# Nanobody variants against a bacterial DUF503 domain-containing protein

Target, a bacterial DUF503 domain-containing protein: MIVGVQIELFLPACQNLKEKRAIVKSLIAKLRSRFNVSAAEVAYYEQWQRTVLGIAAVANEMSFLQQEMQAVVRFVENHPDAELIRVDTEYYE

Starting nanobody (VHH): QVQLVESGGALVQPGGSLRLSCAASGFSFSNFNVNWYRQAPGKEREWVAAINYYRGLTTYEDSVKGRFTISRDDARNTVYLQMNSLKPEDTAVYYCAARRVVLNNFDPDIDDSIHWGQGTQVTVSS

A model of the two together, with the target as the first chain:
Amino acid sequence: MIVGVQIELFLPACQNLKEKRAIVKSLIAKLRSRFNVSAAEVAYYEQWQRTVLGIAAVANEMSFLQQEMQAVVRFVENHPDAELIRVDTEYYE
Amino acid sequence: QVQLVESGGALVQPGGSLRLSCAASGFSFSNFNVNWYRQAPGKEREWVAAINYYRGLTTYEDSVKGRFTISRDDARNTVYLQMNSLKPEDTAVYYCAARRVVLNNFDPDIDDSIHWGQGTQVTVSS
């Protein structure tokens, strides 16, 4: 079973692309470190206050995937440099 | 009809305090991120503070940290900006802005646009 999640973020304090890319790189590294997931920026590469993170995981139980994605979303919600705007989740059984 | 109405702007002496309110009607602030912006005459609108939908996490622009506090009261459907130690450079029209967070599988017809208030004038006279 596979889950894909896209999380759109707004970066209210960000003032240039260099700052944005640093925030995004740090978030992706923390996601990969904390969770057993693949993660990447998937949209708005050239906008300094906007990004979409793509996150994917695989497991043999749907309940485990649901719990892990809940934890991923909560982790992102607690990040002070980014506002979570939208979450789109898709499961593949 | 969705509306945001700011209030509490006034003329105040340097070192004074004001509390701005942003009241919502036609929707609930639950599941919304709320931001304060300000625009001084002849300048671009700048971001001031944010409070997120999840547990009310707050962030601030550097020049207002320690002086301004954003808060939310979802029961009153209102967001506040407490402004202390006001300076002449804080003189501006202050705007609140609210944006819905879409958590459970997105529906492209859900309104996720930013809703703006009309603004409230803060003047710090020295």
């Amino acid at each position: 079973m596979i889950v894909g999640v896209q999380i759109e973020l707004f970066l209210p304090a960000c003032q240039n692309l260099k700052e944005k890319r640093a925030i995004v790189k740090s978030l992706i590294a923390k996601l990969r470190s904390r969770f057993n997931v693949s993660a990447a920026e998937v949209a708005y590469y050239e906008q300094w206050q906007r990004t979409v993170l793509g996150i994917a995981a695989v497991a043999n139980e749907m309940s485990f995937l649901q719990q892990e994605m809940q934890a991923v979303v909560r982790f992102v919600e607690n990040h002070p440099d980014a506002e979570l705007i939208r979450v789109d989740t898709e499961y593949y059984e | 009809q969705v509306q945001l109405v700011e209030s509490g702007g006034a003329l105040v002496q340097p070192g004074g305090s004001l509390r701005l309110s942003c009241a919502a009607s036609g929707f609930s602030f639950s599941n919304f991120n709320v931001n304060w912006y300000r625009q001084a005459p002849g300048k671009e609108r700048e971001w001031v503070a944010a409070i997120n939908y999840y547990r009310g996490l707050t962030t601030y622009e550097d020049s207002v940290k320690g002086r301004f506090t954003i808060s939310r009261d979802d029961a009153r459907n209102t967001v506040y900006l407490q402004m202390n130690s006001l300076k002449p450079e804080d003189t501006a029209v202050y705007y609140c802005a609210a944006r819905r967070v879409v958590l459970n599988n997105f529906d492209p017809d859900i309104d996720d646009s930013i809703h703006w208030g009309q603004g409230t004038q803060v003047t710090v006279s020295s």

The site comprised the end of a target helix (Arg74 to Asn78), the following loop (His79 to Ala82), a strand (Glu83 to Thr89) and a patch around Phe10, Pro12 and Ala13. The nanobody's CDR2 met the helix end, CDR1 reached target Glu83, CDR3 ran along the strand, and framework Trp47 rested on the patch. Numbering is sequential along each chain and follows no antibody scheme.

All structures were computer models, and the effects on binding were predicted from them rather than measured. Each mutant was compared with the baseline, the best design up to that point.

## CDR3 beside the target strand

Asn105His had a lower predicted affinity than the starting design. Binder Asn105 had only grazed target Val87 and Asp88, and the mutant could not be placed reliably, so the contacts left the loss unexplained.

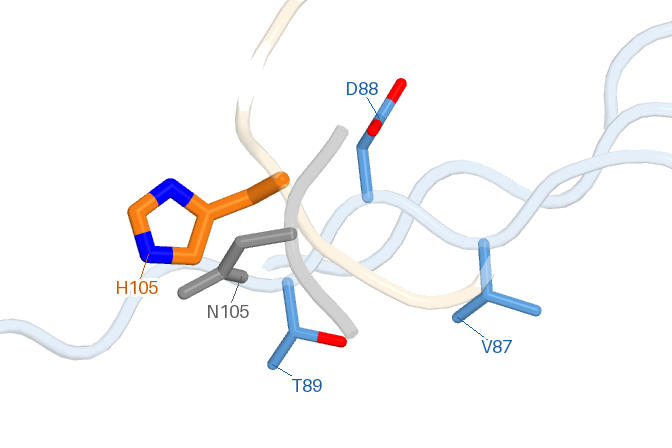
Asn105His near target Val87, Asp88 and Thr89, with the old side chain in gray, the new one in orange and target residues in blue. Dashes in these pictures mark polar contacts in a single prediction; the text follows the consensus of the predictions, so the two can differ.

Asn105Tyr also underperformed in silico and gave no dependable pose. With both rings disfavored, the position may have suited a smaller polar side chain.

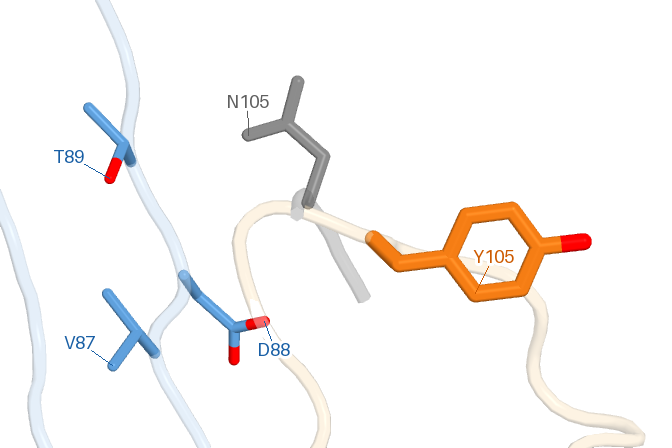
Asn105Tyr beside target Val87, Asp88 and Thr89.

## CDR2 at the helix end, with swaps in the other loops

Leu57Tyr was predicted to diminish binding. The leucine had lain against target Asn78 and Pro80. A larger, stiffer ring may have fitted that surface poorly, though the mutant's pose was too uncertain to tell.

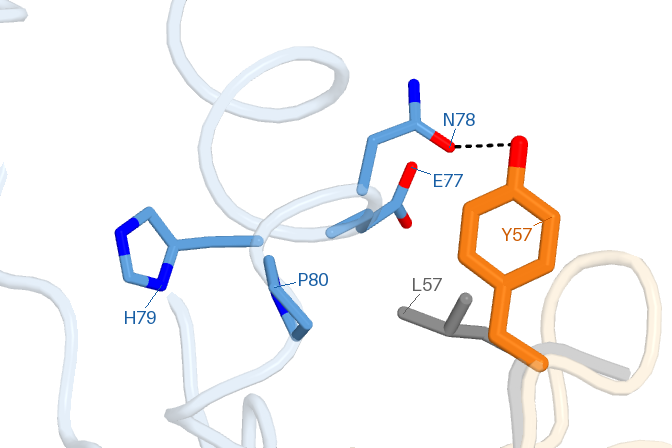
Leu57Tyr with target Glu77 through Pro80.

Asn52Lys brought a large predicted gain and became the baseline. The asparagine had hydrogen-bonded to the backbone of target Glu77, while the lysine reached the backbones of His79 and Ala82 as well. Carbonyls at a helix's C-terminal end often lack partners, so the long, positively charged side chain probably served as a cap. The gain came despite binder Val101 losing its contact with target Ile85.

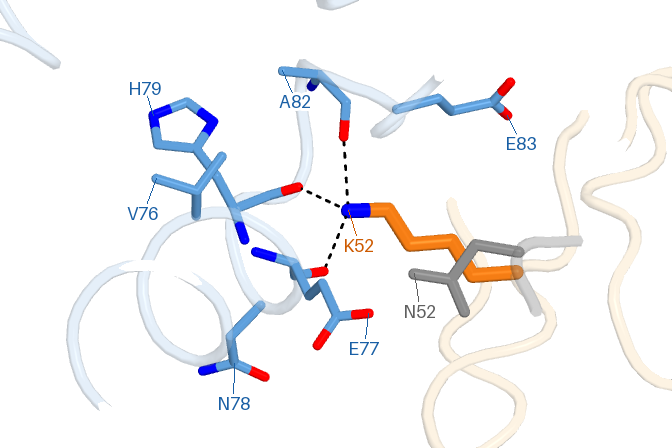
Asn52Lys among target Glu77, His79, Ala82 and their neighbors.

Lys52Asn + Tyr53Gln + Ile110Trp produced a large predicted loss, with no reliable pose. It removed the lysine's backbone bonds and the tyrosine that had held target Glu77, while binder Ile110 had only brushed target Arg86. Undoing the previous gain was a likely cause, but the swaps were not separated.

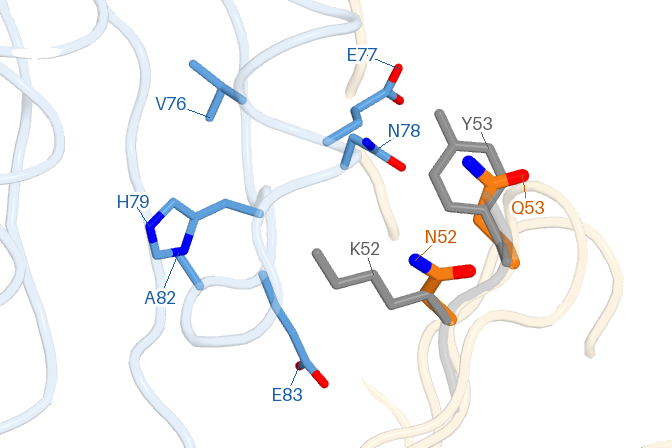
Lys52Asn + Tyr53Gln laid onto the earlier design's pose, near target Glu77, His79 and Ala82.

For Asn35Pro + Lys52Gln + Asn104Ile, predicted affinity was far lower and the placement uncertain. In CDR1, Asn35 had touched target Pro12 and hydrogen-bonded to Glu83, whereas CDR3 Asn104 had scarcely met target Val87. Proline cannot donate that bond and glutamine lacks lysine's charge, so either could have contributed.

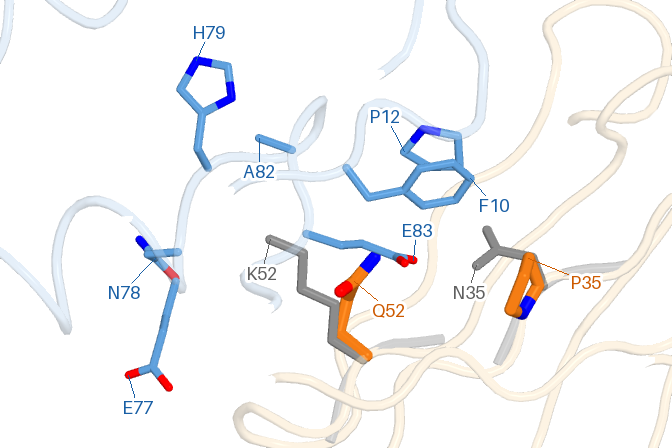
Asn35Pro + Lys52Gln laid onto the earlier design's pose, with target Pro12, Glu77, His79, Ala82 and Glu83.

Tyr53Phe had a negative predicted effect. The tyrosine had both leaned on target Glu77 and hydrogen-bonded to it, but phenylalanine kept no steady contact. Since only the hydroxyl was removed, its bond probably held the ring against the target.

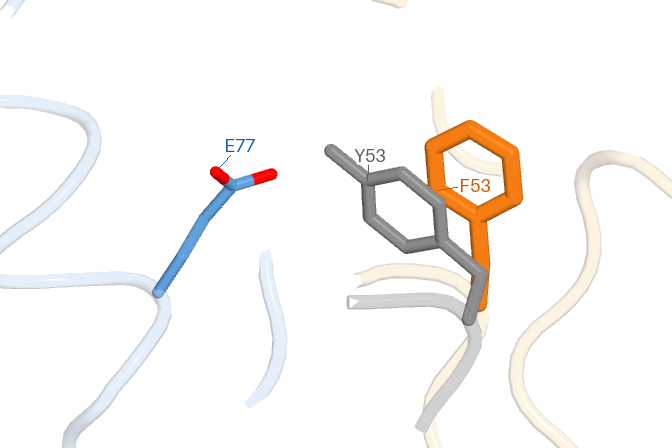
Tyr53Phe next to target Glu77.

Tyr53Pro + Leu57Lys + Asp112Asn underperformed by a wide margin in silico. Binder Pro53 hardly reached target Glu77, and Lys57 only skimmed target Asn78 and Pro80, where leucine had packed against Asn78. In CDR3, Asn112 stayed on target Ile85 but lacked the aspartate's salt bridge to Arg86. Binder Tyr54 also left target Glu77, and binder Arg55 came near the like-charged target Arg74. A loosened CDR2 was a plausible cause, although no single swap could be blamed.

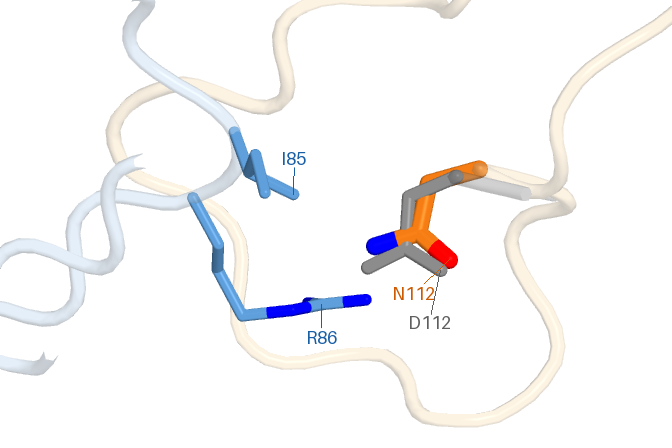
Asp112Asn with target Ile85 and Arg86.

Lys52Tyr + Arg100Trp + Val102Asp was predicted to diminish binding sharply and yielded no trustworthy pose. The lysine at the helix end was again gone. Binder Val102 had paired with the backbone of target Ile85 and Val87 and rested on Arg86, while binder Arg100 had made only glancing contact with Ile85. Losing the cap or putting a charge into the paired segment may have been costly.

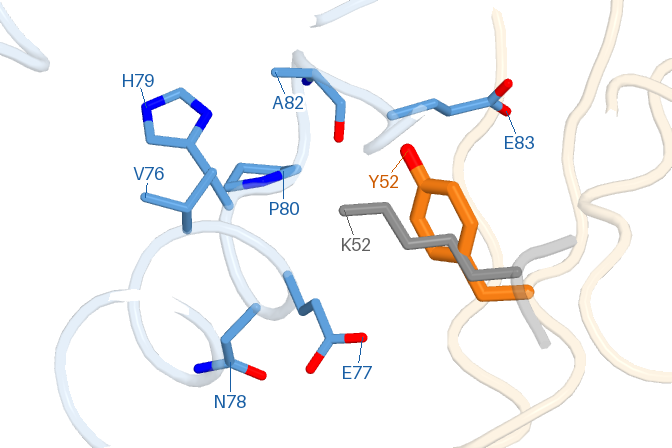
Lys52Tyr laid onto the earlier design's pose, near target Glu77, His79, Pro80 and Ala82.

## CDR3 around target Ile85, Arg86 and Phe10

Asp112Thr outperformed the baseline in silico and was carried forward alongside Lys52. The aspartate had formed a salt bridge with target Arg86 but also sat near the negative target Glu8. Threonine gave up both interactions and kept the packing on Ile85. Relief from repulsion, or a less polar neighbor for Ile85, apparently outweighed the salt bridge.

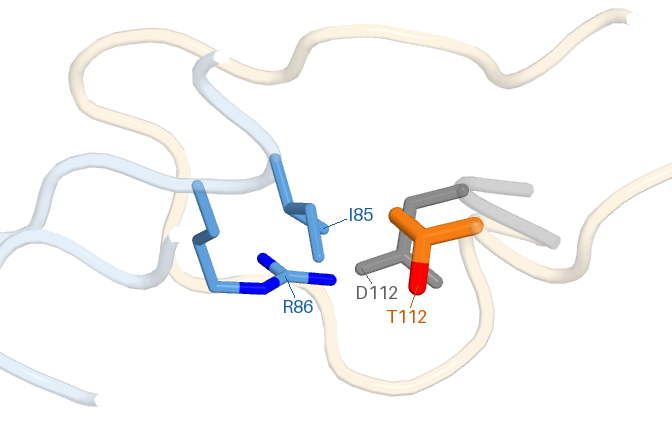
Asp112Thr beside target Ile85 and Arg86.

Asp111Ser led to a predicted loss. Neither residue contacted the target steadily, yet binder Asn35 and Tyr37 lost their contacts with target Pro12, and binder Ile114 came off target Phe10. The aspartate may have helped indirectly by shaping CDR3.

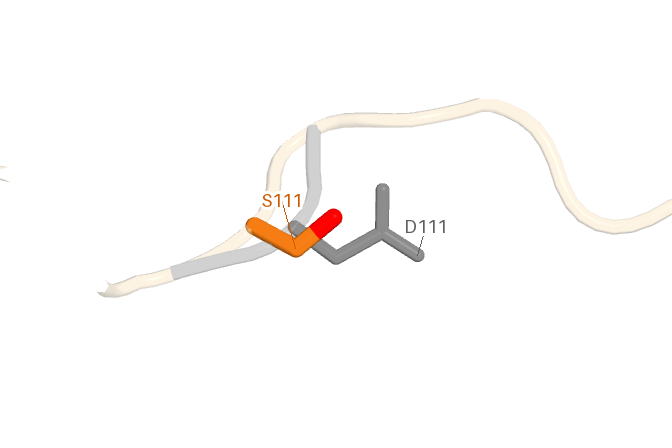
Asp111Ser, with no target residue close enough to draw.

Val102Ala + Phe106Pro + Ile114Leu was predicted to boost binding, and all three swaps entered the baseline. Ala102 retained valine's backbone pairing with target Ile85 and Val87 and its packing on Arg86. Leu114 lay against target Phe10, as isoleucine had. Whereas Phe106 had only brushed target Asp88 and Thr89, Pro106 settled against Arg86 and hydrogen-bonded to it through its own backbone.

Binder Asn105 also gained a backbone bond with target Val87, while binder Asn33 lost its bond to the backbone of target Leu84. Proline may have stiffened the loop in a shape that extended the strand pairing, but the credit belonged to the swaps as a group.

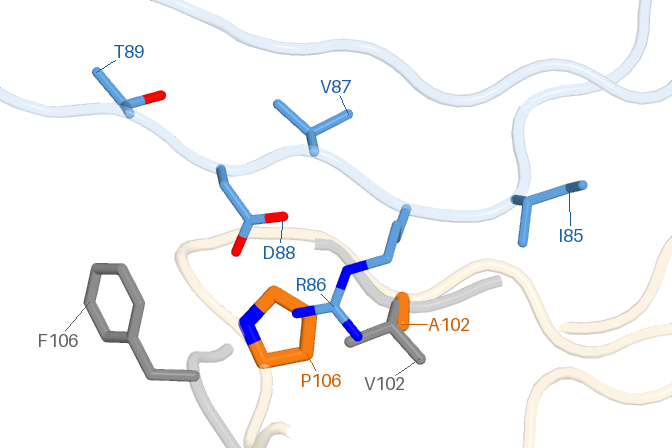
Val102Ala + Phe106Pro along target Ile85 through Thr89.

## The flanks near target Pro80 and Val87

Leu57Ile left predicted affinity about the same, and leucine was retained. Both isomers rested on target Asn78, suggesting that the contact tolerated a change in branching.

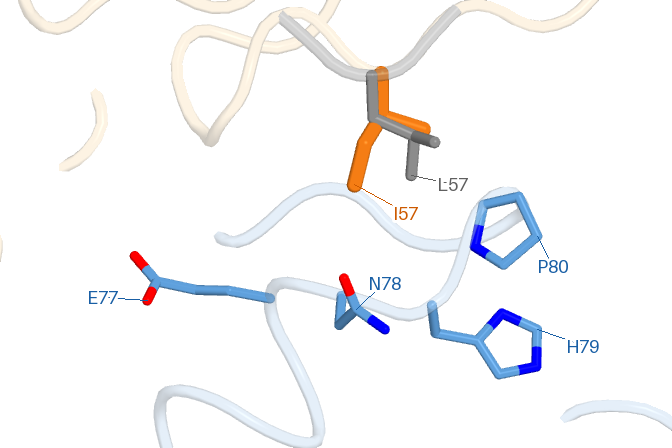
Leu57Ile with target Glu77 through Pro80.

Asn105Tyr, now made in the altered CDR3, again had a negative predicted effect. Here the asparagine had paired with the backbone of target Val87, hydrogen-bonded to that of Thr89 and packed against Thr89. Tyrosine made no lasting contact, and binder Pro106 lost its bond to target Arg86, although binder Asn33 regained its bond to target Leu84. The ring probably could not lie as close to the strand.

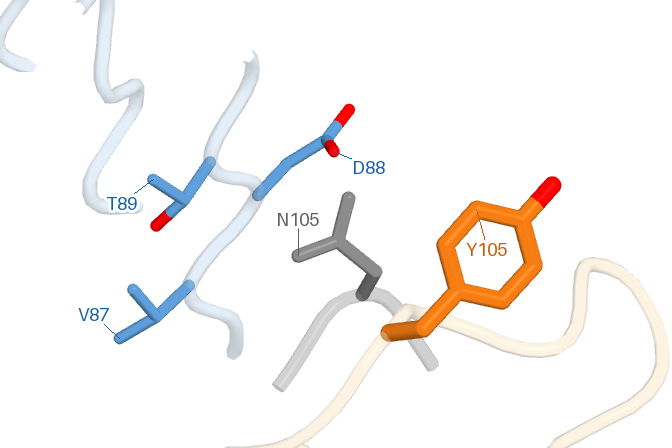
Asn105Tyr near target Val87, Asp88 and Thr89.

With Thr59Trp + Arg100Phe + Thr112Phe, the predicted loss was large and no convincing pose emerged. Thr59 had sat on target Pro80 and Thr112 on target Ile85, while Arg100 had grazed target Leu84 and Ile85. Aromatic rings may have crowded the spaces that the threonines filled, but their separate effects were unknown.

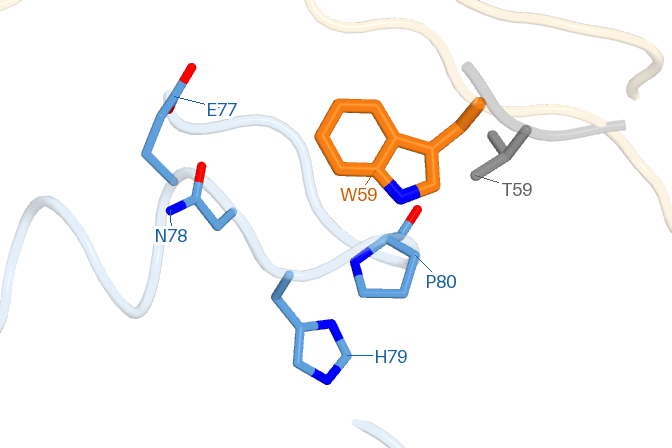
Thr59Trp beside target Glu77 through Pro80.

Pro106Tyr underperformed the baseline in silico. Proline's packing and backbone bond with target Arg86 gave way to a faint contact, and the return of binder Asn33's bond to target Leu84 did not compensate. This supported a contribution from proline in this version of the loop.

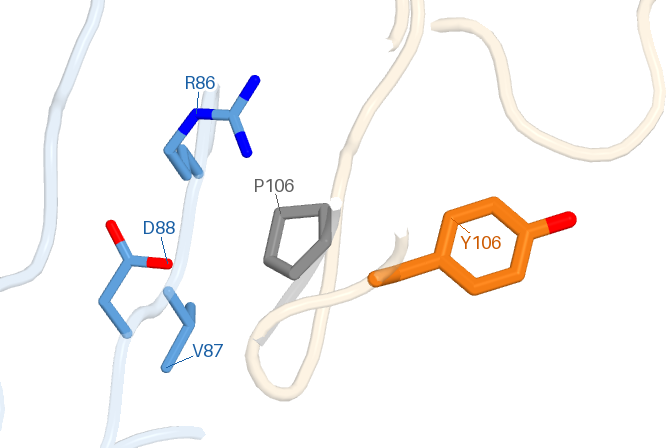
Pro106Tyr with target Arg86, Val87 and Asp88.

## The whole interface

The best design carried Asn52Lys + Val102Ala + Phe106Pro + Asp112Thr + Ile114Leu. Its predicted affinity was far higher than that of the starting nanobody, and its interface was modelled with confidence.

Final nanobody: QVQLVESGGALVQPGGSLRLSCAASGFSFSNFNVNWYRQAPGKEREWVAAIKYYRGLTTYEDSVKGRFTISRDDARNTVYLQMNSLKPEDTAVYYCAARRVALNNPDPDIDTSLHWGQGTQVTVSS

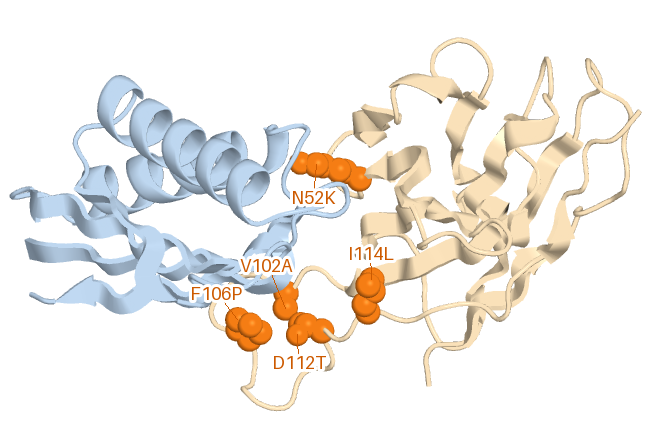
The final complex, with the target in pale blue, the binder in pale orange and side chains that differ from the start as orange spheres.

At the helix end, the predictions favored a binder with Lys52 to bond with the backbone of target Glu77, His79 and Ala82, and Tyr53 to offer Glu77 a hydroxyl. Leucine or isoleucine at binder position 57 suited target Asn78. Along the strand, they favored a close-lying CDR3, with alanine or valine at 102 and asparagine at 105 for backbone pairing, proline at 106 against target Arg86, and a small, neutral threonine at 112 on target Ile85. Binder Asn35, Tyr37, Trp47 and an aliphatic residue at 114 covered the patch from target Phe10 to Ala13.

The predictions argued against histidine or tyrosine at binder position 105, tyrosine at 57 or 106, removing the Tyr53 hydroxyl, and trading Asp111 for serine despite its lack of steady target contact. Combinations that replaced Lys52, or that put large aromatic rings at 59, 100 and 112, were strongly disfavored.